# A nanobody against a bacterial YCII-related protein

The target was a bacterial YCII-related domain-containing protein, possibly a single domain of it. Its binding site combined a helical surface with an exposed β-strand edge.

Target sequence: MQFLIIAHDGTDEGALERRMAVREPHIIGARAMKAAGTMIVGGAILDDDGRMIGSSCIVEMPDRAAVDAWLASDPYVTAGVWREIEVRPFRCAQLD

Starting nanobody sequence: QVQLVETGGGLVQPGGSLRLSCTASGFTFSNDAMYWVRQAPGKGLEWLSGISYDGSYTSYARSVKGRFTISRDNAKNTLYLQMNSLQPDDTAVYFCVKLIRTGGIYRLGDYWGQGTQVTVSS

This is the structural model for those sequences.
């Protein structure tokens, strides 16, 4: 089952610094998820000036409980980078 | 029901130290990341520190890095904040928080306890 994740960083002055401080372990985890087939696509949400202000991804997981368990362990959650996270069931279109 | 109870605040002189505690119940404490935030009079919430579910990762706001230390004891369902080198600008009500899910959205700071007052003055 696929899920759309839309996460927003904090809006305070330290928000980007927090993100950059833990980006490496976050990307390591995302690469492992991609290799395992659980990360379909992911990337940073940018503002009009190209600064990272959030993240979005589509994940393939058995159920919502699996998504919740992943979020509890992700460096962007544990380090307070993501301050608001929306999780929606999702269906990727077949685009051949 | 989720309950978070903060203790350990008080009046302290500049340069002093306090250790805050947060006792959790009503959820599986060892499954959740935990955070400390504070609210000074007339100000919004300021995020201070976070800790992963197992304590293996910690992070700090620039304003407190090097002075404050977050830790947790999952066997006691307790979160800690050791605060050193306190300054008058640290005067606030301190809260422990977690992400709370409402209608498919997780938000930091939607639920907190009563807080504990820290006052730094000479």
């Amino acid at each position: 089952m696929q899920f759309l994740i839309i996460a927003h960083d904090g809006t305070d002055e330290g928000a980007l610094e927090r993100r950059m401080a833990v980006r490496e372990p976050h990307i390591i985890g995302a690469r492992a998820m991609k290799a395992a087939g659980t990360m379909i696509v992911g990337g940073a949400i940018l503002d009009d000036d190209g600064r990272m202000i959030g993240s979005s991804c589509i994940v393939e997981m058995p159920d919502r409980a699996a998504v919740d368990a992943w979020l509890a362990s992700d460096p962007y959650v544990t380090a307070g980078v993501w301050r608001e996270i929306e999780v929606r069931p999702f269906r990727c279109a077949q685009l051949d | 029901q989720v309950q978070l109870v903060e203790t350990g605040g008080g009046l302290v002189q500049p340069g002093g130290s306090l250790r805050l505690s947060c006792t959790a119940s009503g959820f599986t404490f060892s499954n959740d990341a935990m955070y400390w935030v504070r609210q000074a009079p007339g100000k919004g919430l300021e995020w201070l520190s976070g800790i992963s579910y197992d304590g293996s990762y910690t992070s700090y706001a620039r304003s407190v890095k090097g002075r404050f230390t977050i830790s947790r004891d999952n066997a006691k369902n307790t979160l800690y904040l050791q605060m050193n080198s306190l300054q008058p600008d640290d005067t606030a009500v301190y809260f422990c928080v977690k992400l709370i899910r409402t209608g498919g959205i997780y938000r930091l700071g939607d639920y907190w306890g009563q807080g504990t007052q820290v006052t730094v003055s000479s």

All structures were computed, and each change in binding is a prediction model's judgment of the interface, not a measurement. Numbering runs sequentially along each chain and follows no antibody scheme.

In the starting design, the binder's CDR3 loop lay along the strand, with G104, Y106 and L108 forming backbone hydrogen bonds to target V87, I85 and R83, respectively. Binder Y35 in CDR1 hydrogen-bonded to the backbone of target V77. From the framework, W47 rested against target R18, A79 and G80, and binder R62 formed a salt bridge with target E17.

## The CDR3 strand and the base of CDR2

Trial 1, Y106→R in CDR3, sharply reduced predicted binding. The tyrosine had touched target L71, I85 and V87 and hydrogen-bonded to D68, whereas the variant could not be placed reliably. A positive charge probably suited this largely hydrophobic patch poorly.

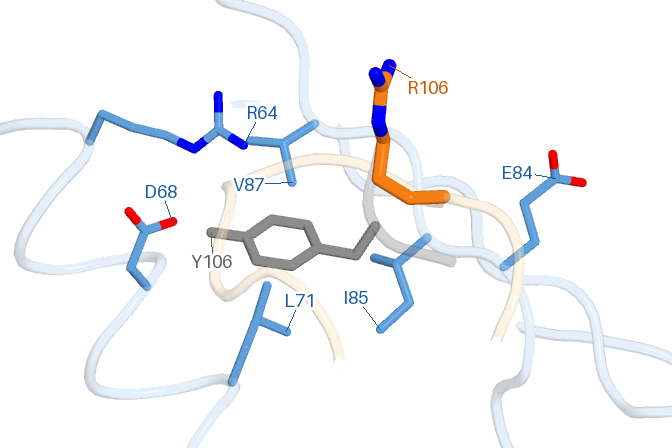
Y106→R is overlaid on the earlier pose, with the old side chain gray, the new one orange, and target residues including D68, L71 and I85 blue. In every panel, a dashed line is a polar contact in that particular model; the text goes by what most predictions agree on, which may be fewer bonds.

Trial 2 combined G50→M in CDR2 with L108→M in CDR3 and was strongly disfavored by the calculation. G50 had only grazed target T78, while L108 had leaned on target R83. No dependable complex emerged, and the effects of the two mutations could not be separated.

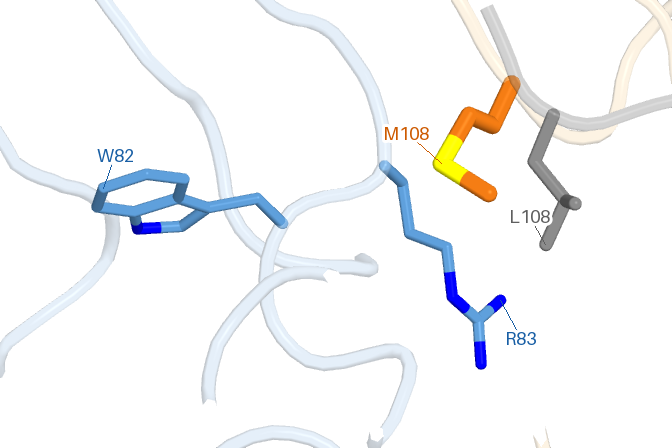
L108→M is shown beside target W82 and R83.

In trial 3, G50→Q alone greatly reduced predicted binding, again leaving the binder's placement uncertain. Glycine had little contact with target T78 to lose, so its value may have been its small size.

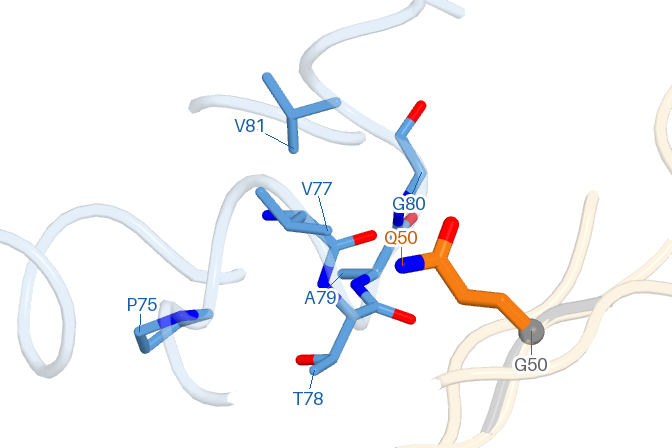
G50→Q is overlaid on the earlier pose near target V77, T78 and A79.

## The helix and the end of the strand

Trial 4 paired Y53→P in CDR2 with G104→S in CDR3, and predicted binding improved. Position 53 shifted its contact from target S73 to A72. Serine kept the backbone bond to target V87 and added packing and a hydrogen bond with R88, a natural partner for a small polar residue. Binder R107 lost its packing against target E84 but kept their salt bridge. Either mutation could have supplied the gain, and both entered the running best.

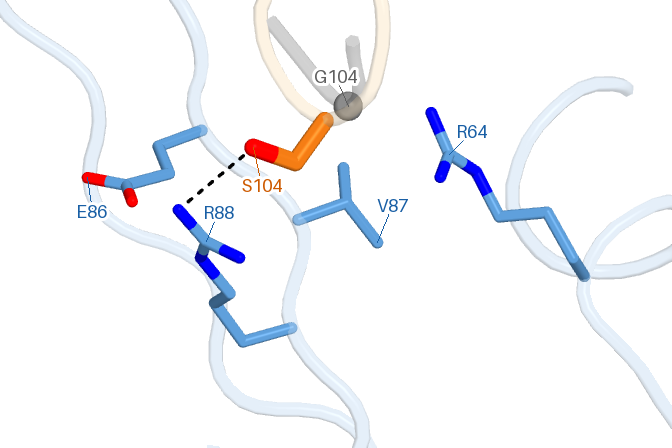
G104→S is shown with target V87 and R88.

## Side chains along CDR3

The calculation strongly disfavored trial 5, R101→F with I105→G. R101 had formed a salt bridge with target D68 while lying against the like-charged R64, and I105 had covered target E84 and E86. The variant had no trustworthy pose, but glycine would remove that packing and might loosen the paired strand.

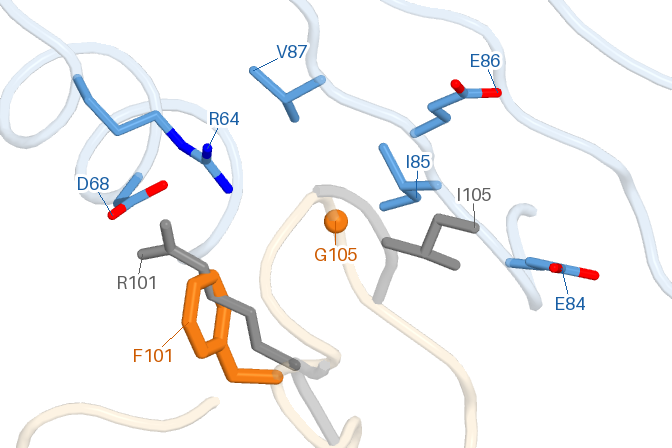
R101→F and I105→G are shown with target R64, D68, E84 and E86.

Y106→K and R107→G, in trial 6, greatly reduced predicted binding. The original side chains had supplied a hydrogen bond to target D68 and a salt bridge to target E84, respectively. No reliable complex was obtained. The result fitted an aversion to positive charge at 106, although the glycine could also have been responsible.

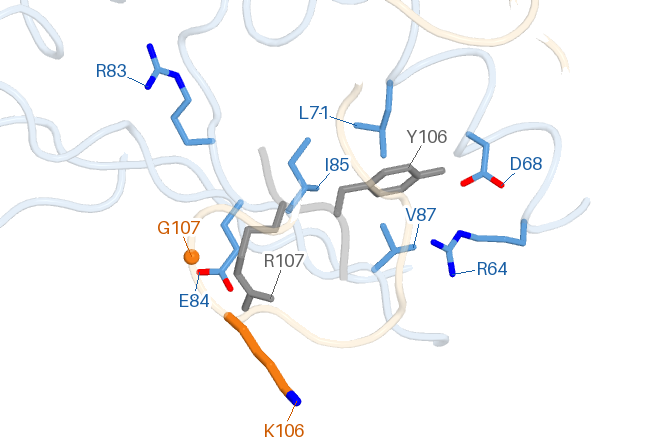
Y106→K and R107→G are overlaid on the earlier pose near target D68, E84 and I85.

Trial 7 introduced I51→M in CDR2 and I105→N in CDR3, and predicted binding was reduced. Position 51 only brushed target T78 with either residue. Asparagine retained contact with target E86 but lost E84, and neighboring binder S104 gave up target V87 and R88 for a backbone hydrogen bond to R64. A new contact between binder L99 and target V77 did not compensate. Isoleucine, which favors β-strands, may have helped keep the loop aligned.

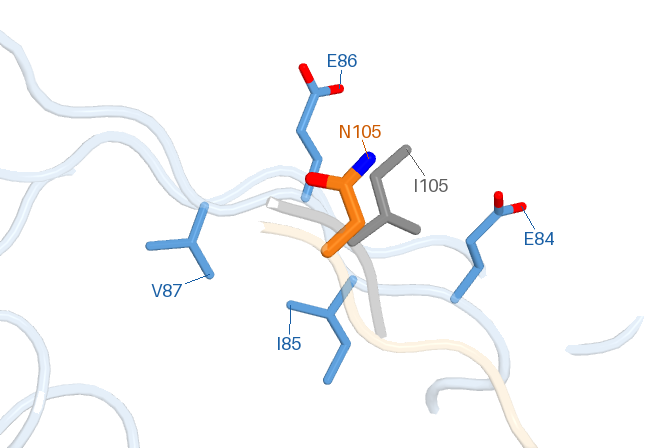
I105→N is shown beside target E84 and E86.

Trial 8, R101→P, was heavily disfavored by the calculation. Arginine's contacts with target R64 and D68 gave way to an uncertain pose. Proline both removes the charge and restricts the backbone, so the loss need not have come from the salt bridge.

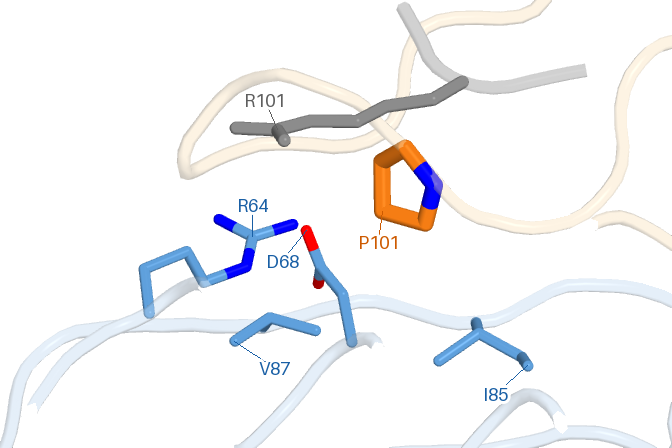
R101→P is shown with target R64 and D68.

With R107→H in trial 9, predicted binding was reduced. Histidine touched target E84 and hydrogen-bonded to it, but the salt bridge was gone, suggesting that a mostly neutral ring was a poorer match for the carboxylate. Elsewhere, binder R62 gained packing against target E17, and binder Y57 lost it against target T78.

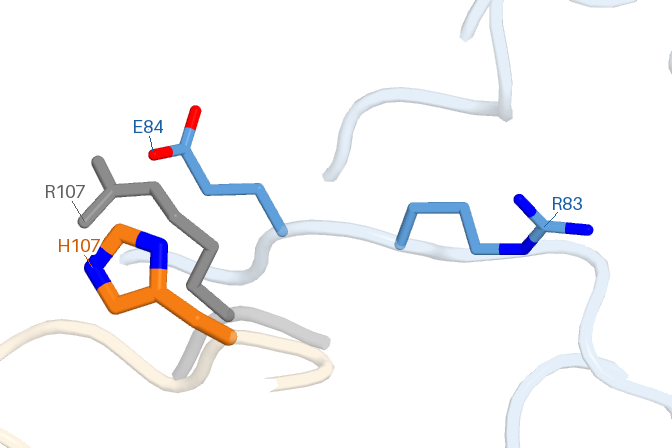
R107→H is shown beside target R83 and E84.

Trial 10 joined S104→G to Y106→R and sharply reduced predicted binding. It removed the serine that engaged target R88 and again put a charge where tyrosine had met target I85. As in trial 1, the binder could not be positioned with confidence.

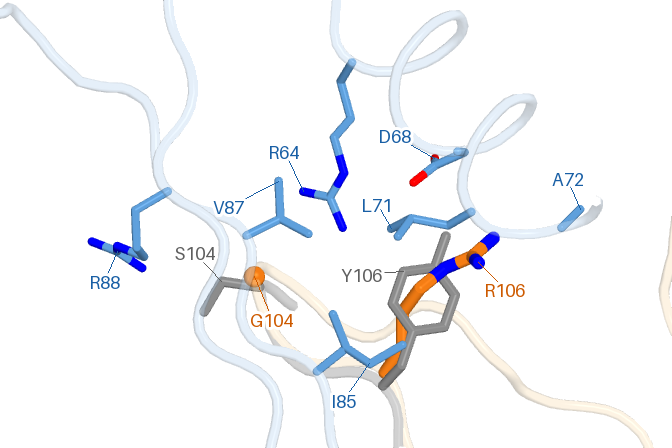
S104→G and Y106→R are shown with target D68, I85, V87 and R88.

The calculation also strongly disfavored G103→Y in trial 11. Glycine had scarcely reached target R64, and the variant lacked a reliable pose, so contacts did not explain the result. The loop may have needed glycine's backbone freedom.

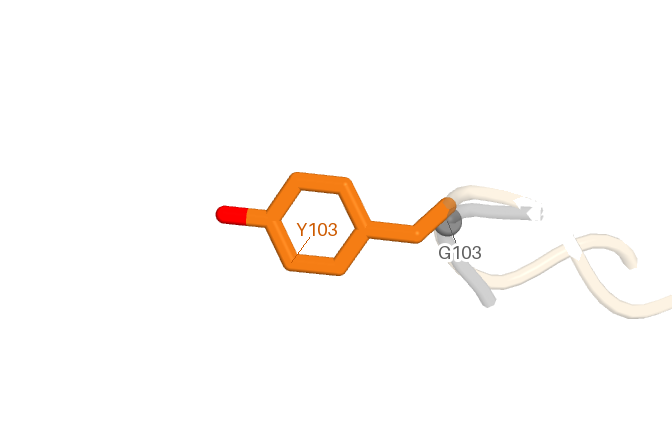
G103→Y is shown with no target residue close enough to be drawn.

## CDR2 and CDR3 across both surfaces

Trial 12, G50→L with L108→I, greatly reduced predicted binding. Isoleucine preserved the contacts with target R83, while the new leucine pressed against target T78. Nearby packing rearranged: binder Y57 moved from target T78 to A72 and S73, binder S59 gained T78, and binder Y35 and P53 lost packing against target V77 and A72, respectively. Together with trial 3, this suggested that bulk at 50 disturbed the fit.

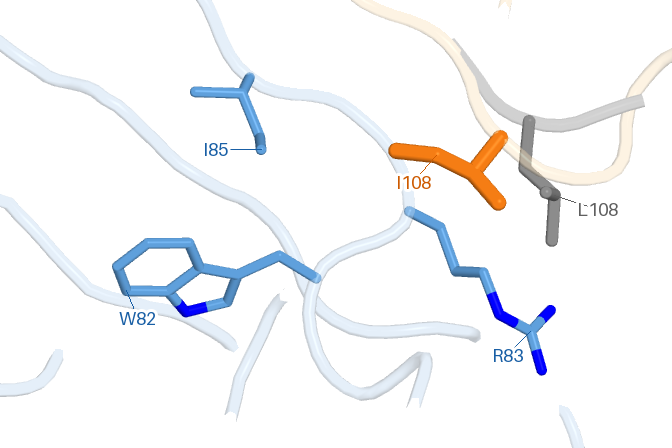
L108→I is shown with target W82, R83 and I85.

Trial 13 combined S52→N in CDR2 with Y106→I in CDR3 and was favored by the calculation. Serine had lightly touched target T78, and asparagine also skimmed A72 and S73. Isoleucine kept the backbone bond to target I85 but lost tyrosine's packing there and its hydrogen bond to D68. Binder R101 lost both its salt bridge to target D68 and its potentially repulsive contact with R64. Meanwhile, binder L99 met target V77, and binder G103 gained a backbone hydrogen bond to target R64. An uncharged, strand-favoring residue may have let the loop settle differently, though neither mutation was tested alone. Both joined the running best.

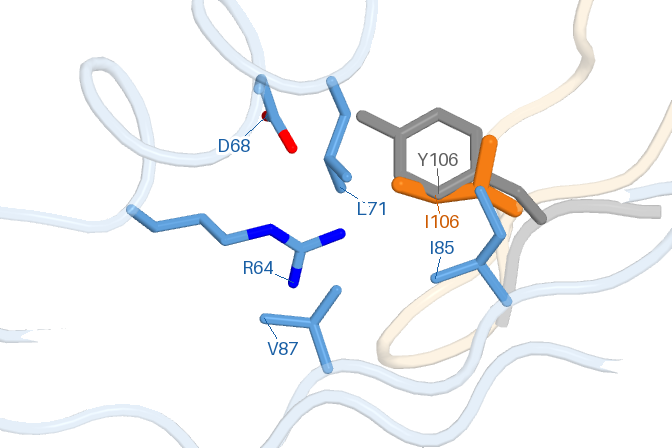
Y106→I is shown with target D68, L71, I85 and V87.

In trial 14, Y57→F in CDR2 improved predicted binding. The ring still lay against target P75 and T78 and now also reached V22 and P25. Removing the hydroxyl probably suited these nonpolar neighbors, and the mutation was carried forward.

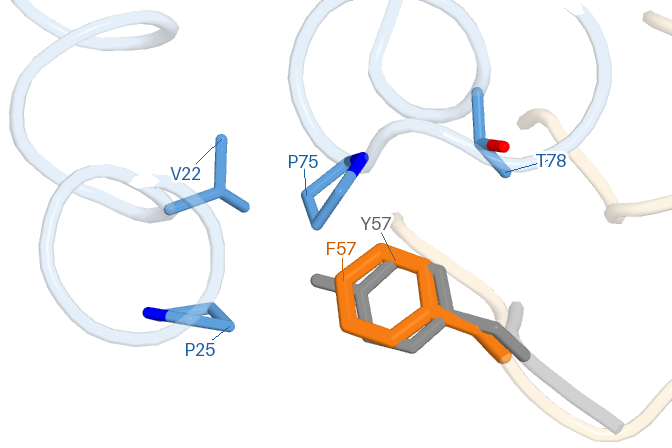
Y57→F is shown among target V22, P25, P75 and T78.

Trial 15 repeated G50→Q on the updated running best, and predicted binding was again sharply reduced. Glycine's marginal contact with target T78 gave way to an unreliable pose, suggesting that the changes in CDR2 had made no room for glutamine.

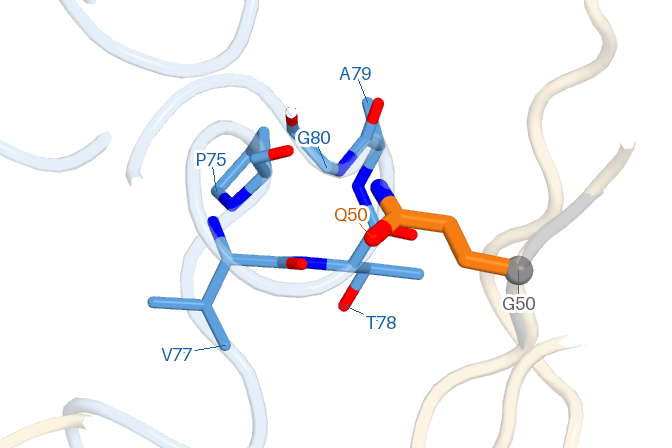
G50→Q is overlaid on the earlier pose near target P75, T78 and A79.

Trial 16, I106→V with R107→M in CDR3, was disfavored by the calculation. Valine preserved the backbone bond to target I85, and methionine still touched target E84 but could not form the salt bridge. Trial 9 made the missing charge the likelier cause, although valine may have contributed.

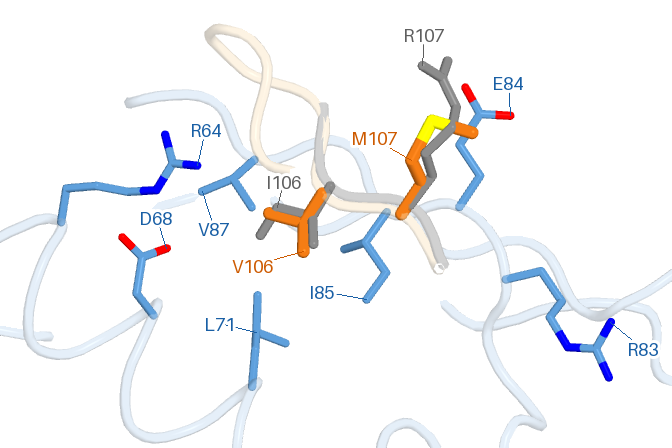
I106→V and R107→M are shown beside target E84 and I85.

## The whole interface

The best design came from trial 14 and carried S52→N, Y53→P, Y57→F, G104→S and Y106→I. Its predicted binding was greatly improved over the start, and its interface was modelled with confidence.

Final sequence: QVQLVETGGGLVQPGGSLRLSCTASGFTFSNDAMYWVRQAPGKGLEWLSGINPDGSFTSYARSVKGRFTISRDNAKNTLYLQMNSLQPDDTAVYFCVKLIRTGSIIRLGDYWGQGTQVTVSS

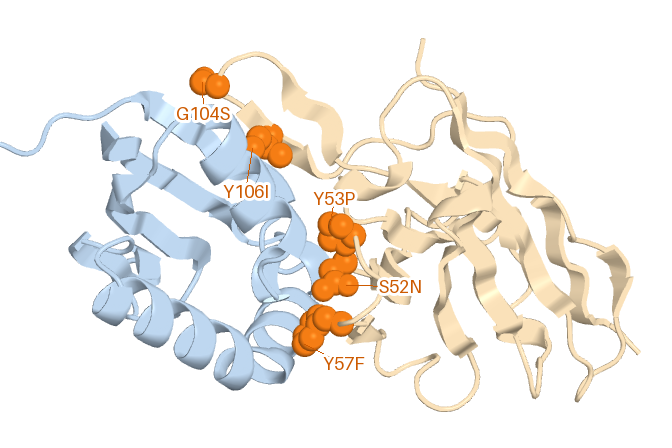
The final complex is shown with the target pale blue, the binder pale orange, and side chains that differ from the start as orange spheres.

Along the target's strand, the predictions favored backbone pairing from binder positions 104, 106 and 108 to target V87, I85 and R83. The preferred side chains were a small polar serine at 104 beside target R88, hydrophobic isoleucines at 105 and 106, and a positive arginine at 107 opposite target E84. On the helical surface, they favored a nonpolar aromatic ring at 57, alongside binder Y35, W47 and R62, which were never varied. Binder N52, P53, S104 and I106 were favored only as parts of double mutations.

The predictions argued against larger residues in place of binder G50 or G103, proline at 101, positive charge at 106, and loss of charge at 107. Variants with glycine or asparagine at 105 were also disfavored, although each carried a second mutation.